A surface that mixes aromatic rings, exposed strand backbone and scattered charges poses a chemical problem: a binder must cover the greasy groups while finding partners for the polar ones it takes out of water. The target here, a bacterial YgiT-type zinc finger domain-containing protein, presented such a surface.

Target sequence: MDRLADTEGRIAMKRCYFCKGEIVTKEIRHIHQWGDKIILFEGIPAEVCRQCGEVYFAPDIVEAMDKGTMQAEKAKESVKIPVISYRELVKT

Starting minibinder, 86 residues: QPYRNPILANLARRGYRVERIGDDRLRITNRRGQSRDLAFEDAAELRALFSAPAEPGELVRARLVDPDDPNAIIYLTPSGIAFDRQ

Folding the sequences together gives this model.
Amino acid sequence: MDRLADTEGRIAMKRCYFCKGEIVTKEIRHIHQWGDKIILFEGIPAEVCRQCGEVYFAPDIVEAMDKGTMQAEKAKESVKIPVISYRELVKT
Amino acid sequence: QPYRNPILANLARRGYRVERIGDDRLRITNRRGQSRDLAFEDAAELRALFSAPAEPGELVRARLVDPDDPNAIIYLTPSGIAFDRQ
Repeated sequence: MDRLADTEGRIAMKRCYFCKGEIVTKEIRHIHQWGDKIILFEGIPAEVCRQCGEVYFAPDIVEAMDKGTMQAEKAKESVKIPVISYRELVKT
Repeated sequence: QPYRNPILANLARRGYRVERIGDDRLRITNRRGQSRDLAFEDAAELRALFSAPAEPGELVRARLVDPDDPNAIIYLTPSGIAFDRQ
């Protein structure tokens, strides 16, 4: 079966797998969690459904994020994420 | 812990619900309540997804059960849902 879906000579996702809505390609910010690690990836190419908002990645992009997660200590930036316990919320 | 497999754990954190609906079939439901069925070539692969931890970088390949695209392949990954670009 011919996998080429357009005249640009690349294979692209045709329609959303969940709702069959229109897919657009754009760069997103993506929060990945693995165990206790929380990683914010920026500029990740993704296929995004305009109708339902589902996000899909190509396998090479997933591989890059997995490698980046395993090497998170080498990140050049970090952000602070507040941690608030329920106990502190009810303390008066 | 809902899952030992980090692929399933991460999907659950993103709001997906997964359930086995047969020996080689999985139903995945997103936060909007939309469901799709996945077919596995080997029933043992589906059993392992629910019973064994995944290795880092592991991808789980399945066929999307879709009459409009009978050859659609997706990957369940620790980072999210991936489509088959070739």

Every structure and binding change described here was predicted by computation, and none was measured. Each round began from the current lead, and its mutations were carried forward only if the variant ranked higher. Mutations always refer to the binder, and target residues are marked as such.

## Round 1: E45R

E45R reversed a charge on the second helix, where the glutamate had no steady target contact. Computed binding went up, and the variant became the current lead. The arginine found no steady partner either, so the contacts did not explain the gain.

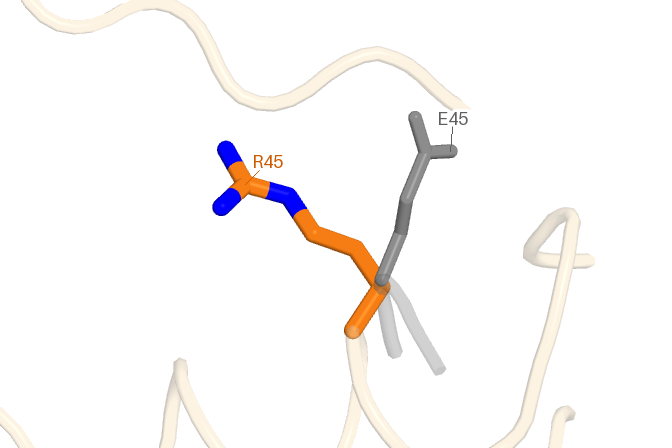
E45R, with the old side chain gray and the new one orange; target residues, blue in close-ups, are too distant to appear here. These views use one predicted model apiece and draw its polar contacts as dashes; the description keeps to bonds found in a majority of the models.

## Round 2: T77F

T77F enlarged a fifth-strand threonine that rested against target V62. The variant was predicted to bind worse. The ring reached target H32, F57, V62 and M65, but the binder's first helix lost contacts with target Q33 and W34. Extra bulk probably pushed the neighboring surfaces apart.

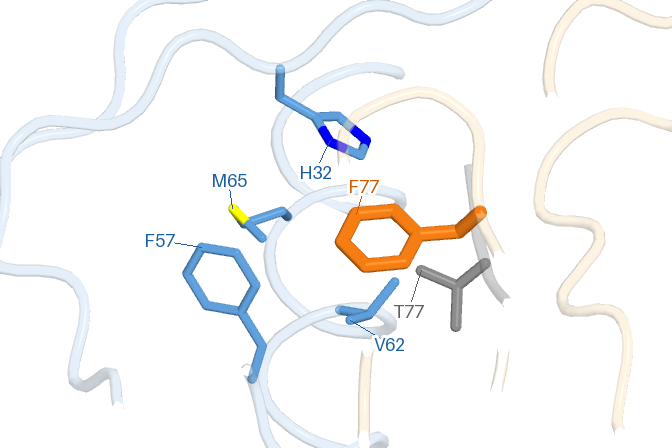
T77F among target H32, F57, V62 and M65.

## Round 3: D68W

A loop aspartate, salt-bridged to target K20, was replaced in D68W. Computed binding went down. Tryptophan lay against the lysine, but that packing apparently did not make up for a lost polar partner.

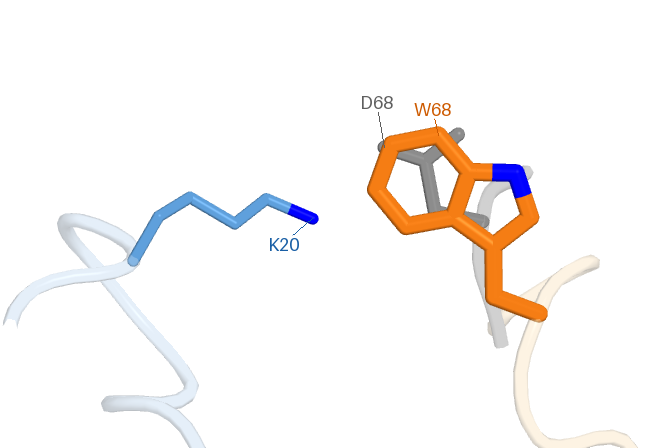
D68W beside target K20.

## Round 4: R13K, Q34F, D68T, F83A

Before these mutations, R13 hydrogen-bonded to target Q33, Q34 touched target F18, and D68 paired with target K20. F83, on the sixth strand, nestled among target M13, Y17, E47, Y56, F57 and A58. The prediction was about level with the current lead, which stayed.

A83 kept only the backbone hydrogen bond to target F57, and K13 hardly reached its partner. However, F34 covered target F18, C19 and C52, and T68 hydrogen-bonded to target K20. Gains may have offset losses.

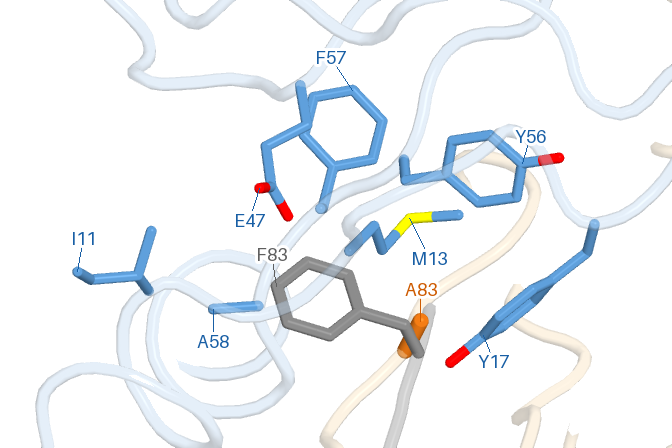
F83A with nearby target residues, including M13, Y17, Y56 and F57.

## Round 5: N30F, R32I, R36I, T77D

N30 had hydrogen-bonded to target E54 and R36 to the backbone of target Y17 and F18, while R32 and T77 touched target C52 and V62, respectively. The variant ranked far lower. It could not be placed reliably on the target, so its contacts were unknown. Removing hydrogen-bond donors and setting a charge beside a valine were both plausible costs.

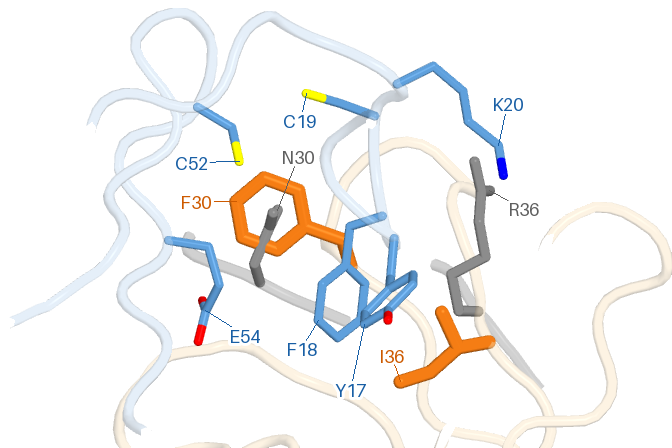
R36I and N30F near target Y17, F18, K20 and E54.

## Round 6: N10E, R13Y, R14K, G80N

On the first helix, N10 and R13 hydrogen-bonded to target Q33, and R14 to target H30 and I31. G80 grazed target F57. With all four replaced, computed binding fell steeply. N80 settled against target F57, but the three new helix residues only brushed target Q33, suggesting that the helix had lost its polar anchors.

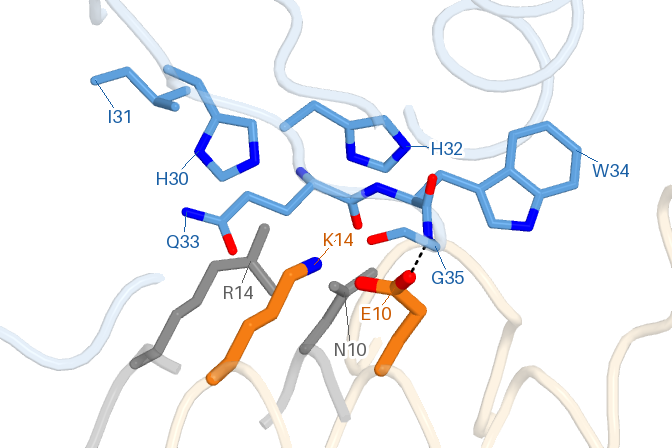
R14K and N10E along target H30 to G35.

## Round 7: R13S, F83L, R85P

These mutations replaced the arginine bonded to target Q33, the ring beside target Y56, and a loop arginine salt-bridged to target D60. The result was a poorer predicted binder. S13 barely reached its partner, L83 no longer packed against target F57 and A58, and P85 met target P59 without a salt bridge. Binder I81 also lost its backbone bond to target F57, so weakened strand pairing may have contributed.

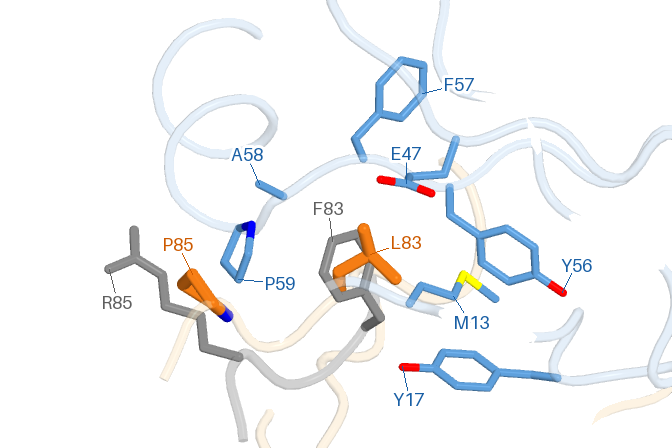
F83L and R85P with target M13, Y17, Y56, F57 and P59.

## Round 8: V18I, P53E, E55N

Neither V18 in the first strand nor P53 in a loop had a steady target contact, and E55 only skimmed target W34. The variant came out ahead in the prediction, and all three mutations were kept. The new side chains were just as detached. Binder D84 gained a backbone hydrogen bond to target Y17, perhaps through a small structural adjustment, but no single mutation could be credited.

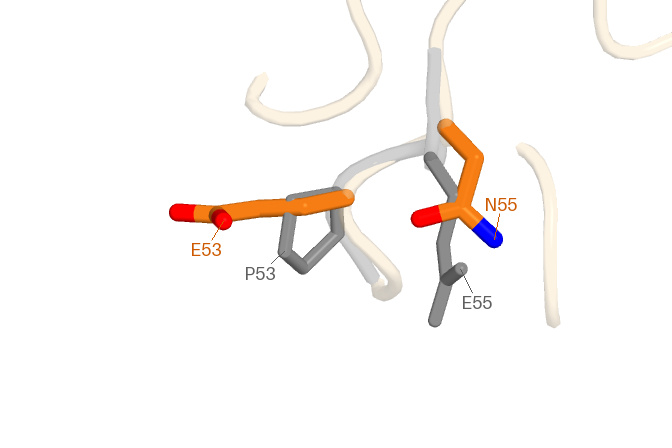
E55N and P53E, with no target residue near enough to draw.

## Round 9: Y16K, P56K, A82I, R85E

Y16 had touched target F18 and hydrogen-bonded to target E54. P56 lay against target W34 and M70, A82 lightly met target Y17, F57 and V62, and R85 rested on target P59. This variant was predicted to bind far worse, and no dependable complex emerged. Putting charges at three packing positions was a possible cause.

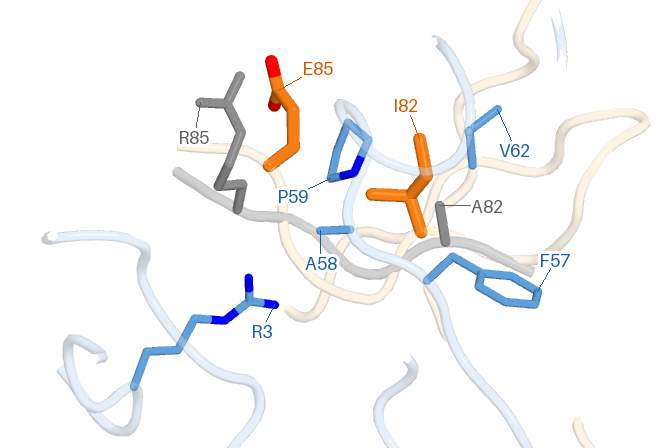
R85E and A82I laid onto the earlier design's pose, near target F57, P59 and V62.

## Round 10: R32D, R36K, L64Q, I74Y

R32 donated a hydrogen bond to the backbone of target C52, and R36 to that of target Y17 and F18. L64 and I74 both leaned on target Y17. Computed binding dropped sharply. Y74 preserved its contact, but Q64 did not, and neither D32 nor K36 bonded to the backbone. Lysine kept arginine's charge, close to target K20, yet probably could not copy its forked hydrogen bonding.

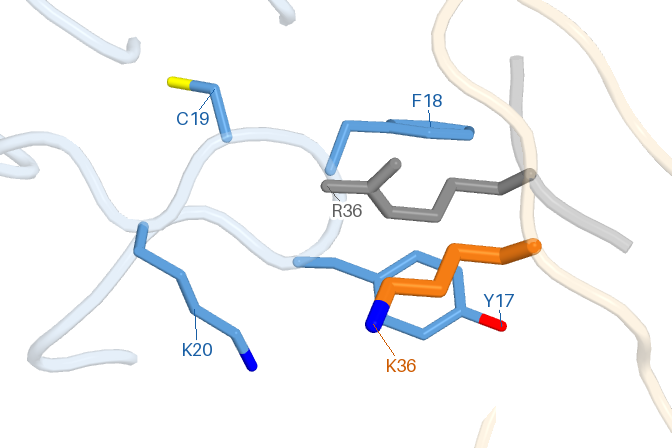
R36K beside target Y17, F18, C19 and K20.

## Round 11: Y16F, A54I, L64K, F83W

Here Y16 had bonded to target E54, A54 grazed target W34, L64 touched target Y17, and F83 filled the patch around target Y56. The variant fell far behind in the prediction. F16 lacked the bonding hydroxyl, I54 made no steady contact, and K64 still met target Y17. W83 kept its backbone bond but packed only against target A12 and M13, as though too large for the original site.

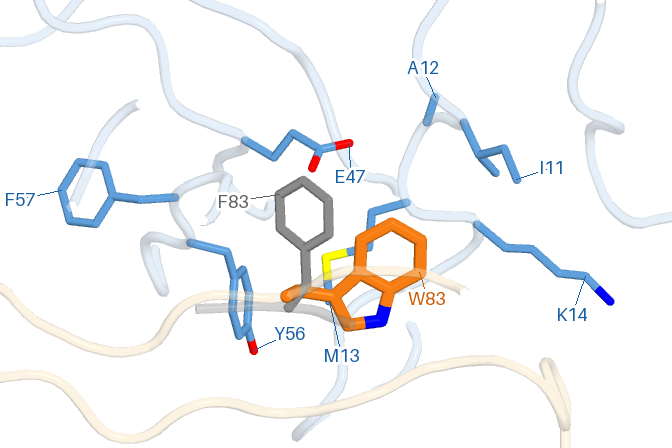
F83W with target A12, M13, E47, Y56 and F57.

## Round 12: A39V

A39V enlarged a third-strand residue with no lasting target contact. Computed binding was essentially unchanged, and the mutation was not kept. Valine also stayed clear of the target, which likely explained the indifference.

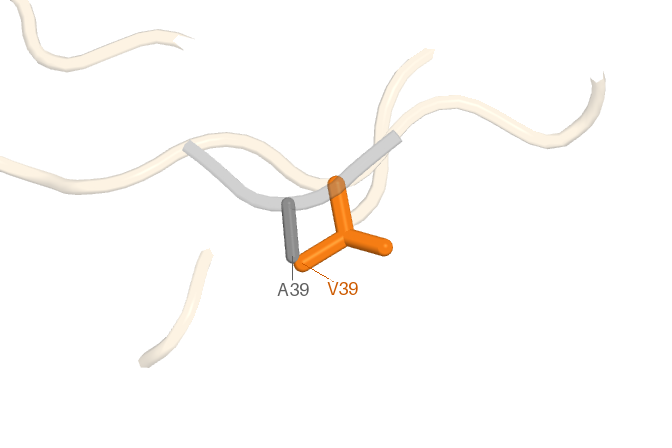
A39V, with no target residue in drawing range.

## Round 13: D84F

D84F replaced the loop aspartate whose backbone bonded to target Y17. It gave a much poorer predicted binder. The ring found target P59, but the binder shifted, losing that bond, another from binder I73 to target Y17, and the contact of binder F83 with target A58. Accommodating the ring seemed to displace the surrounding interface.

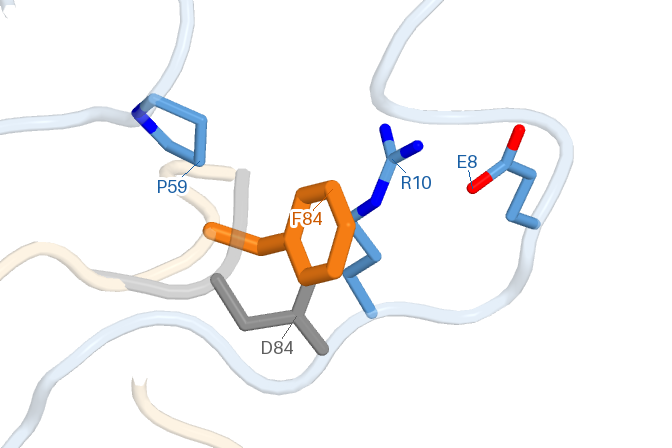
D84F near target E8, R10 and P59, with the old binder laid onto the new pose.

## Round 14: R13Y, R32V, G57R, S79Q

R13 and R32 had hydrogen-bonded to target Q33 and C52, respectively. In the loops, G57 scarcely reached target D66, while S79 touched target M65 and bonded through its backbone to target H30. The variant was predicted to bind better and became the current lead.

R57 formed a salt bridge with target D66 and lay across target W34 and M70. Q79 kept the serine's contacts and added hydrogen bonds to target H30 and H32. Y13 retained packing alone, and V32 lost contact. The longer loop side chains plausibly outweighed those losses, although neither mutation was tested by itself.

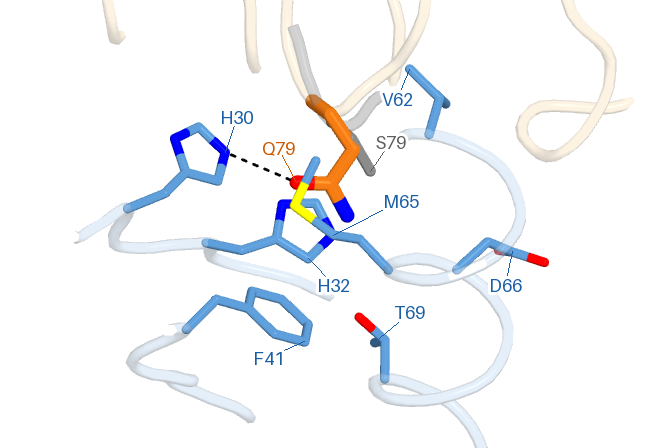
S79Q among target H30, H32, M65 and their neighbors.

## Round 15: I28V, Q79R, A82L

I28 had rested on target F18, Q79 bonded to target H30 and H32, and A82 skirted target F57, P59 and V62. The variant ranked far lower, with no trustworthy placement on the target. Lost histidine bonds or crowding at position 82 might have been responsible.

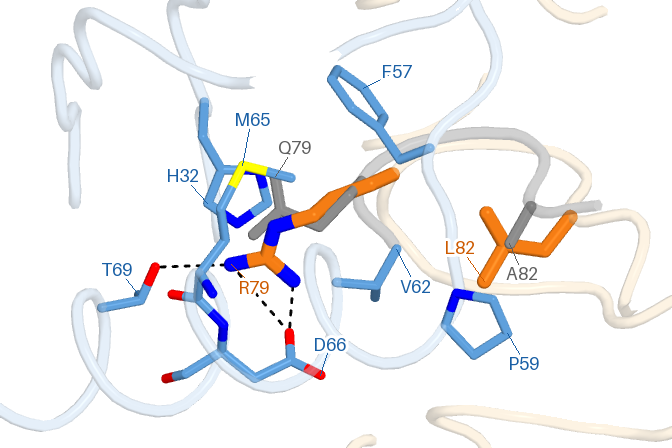
Q79R and A82L near target H32, F57, P59 and M65.

## Round 16: R57Y

R57Y exchanged the arginine spanning target W34, D66 and M70 for a neutral ring. Computed binding went down. Tyrosine touched the same residues and even hydrogen-bonded to target W34, so the missing salt bridge was the likeliest cost.

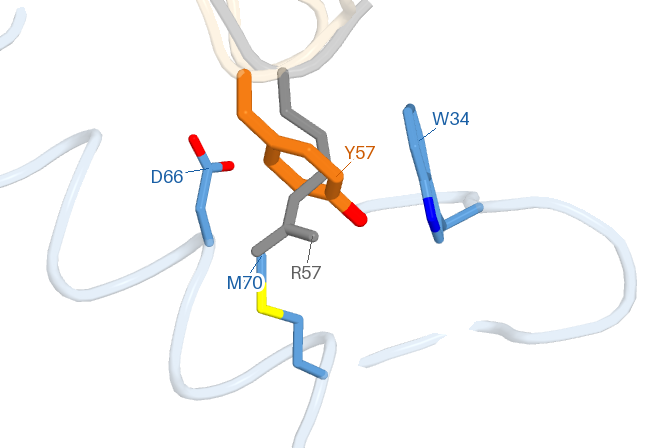
R57Y with target W34, D66 and M70.

## Round 17: T77N

T77N put an amide where threonine met target V62. The variant came out far behind in the prediction. Asparagine still touched the valine, but binder R57 lost its salt bridge to target D66 and its contact with target W34. As with T77F, the damage appeared elsewhere, suggesting that threonine's compact, branched shape helped seat nearby parts of the binder.

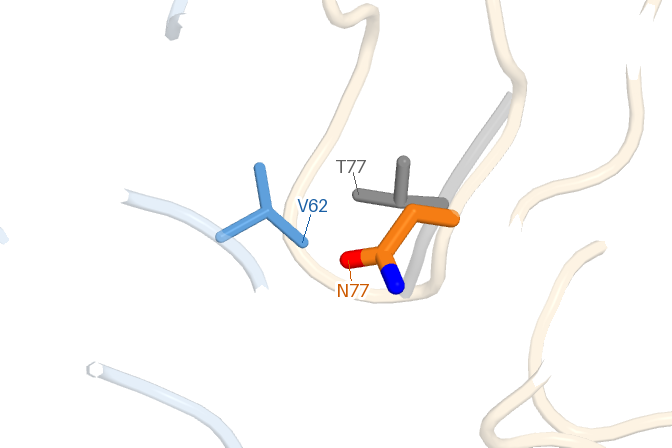
T77N beside target V62.

## Round 18: Y13Q, R57K, L59V, F83I

Y13 had touched target Q33, R57 paired with target D66, L59 covered target P59 and V62, and F83 occupied the patch around target Y56. Computed binding went down greatly. Q13, K57 and V59 all lacked steady contacts, and I83 kept its backbone bond but packed only against target M13, Y17 and Y56. Conserving charge or greasiness apparently did not compensate for altered reach and shape.

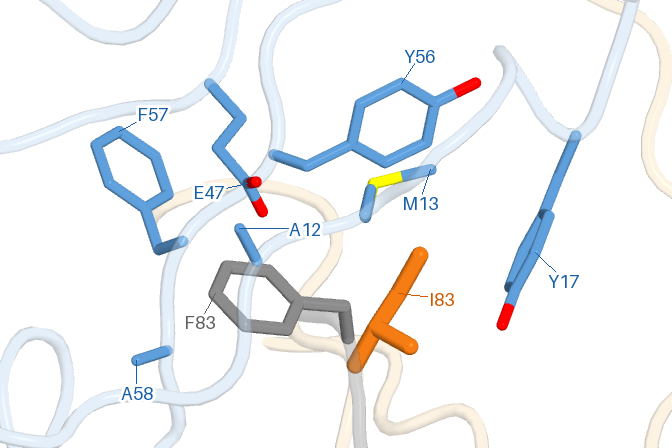
F83I among target M13, Y17, E47, Y56 and F57.

## What the predictions favored

The best design came from round 14 and ranked far above the start, with a confidently modelled interface. It carried R13Y, V18I, R32V, E45R, P53E, E55N, G57R and S79Q.

Final sequence: QPYRNPILANLAYRGYRIERIGDDRLRITNRVGQSRDLAFEDAARLRALFSAEANPRELVRARLVDPDDPNAIIYLTPQGIAFDRQ

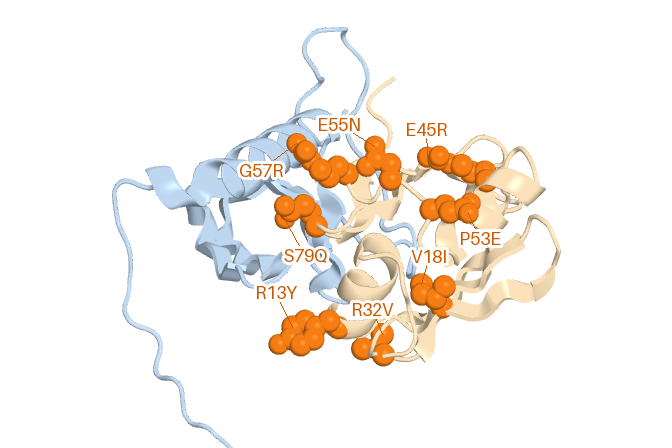
The final complex, with the target pale blue, the binder pale orange, and side chains that differ from the start as orange spheres.

The predictions favored a binder that paired its backbone with target F57 through hydrophobic I81 and F83. Phenylalanine seemed to fit position 83 best, though it was never changed alone and alanine was tolerated in one combination. Binder I28, L64 and I74 supplied nonpolar cover for target F18 and Y17.

Around that core, the favored side chains were polar ones with enough reach: R14 and Q79 for the target's histidines, Y16 and N30 for target E54, and R36 for the backbone of target Y17 and F18. Most of this evidence came from grouped mutations. Single mutations spoke more directly for arginine at 57 opposite target D66, aspartate at 68 opposite target K20, threonine at 77 and aspartate at 84. The predictions argued against aromatic replacements at those four positions, against asparagine at 77, and more generally against bulk that gained a local contact while unseating its neighbors.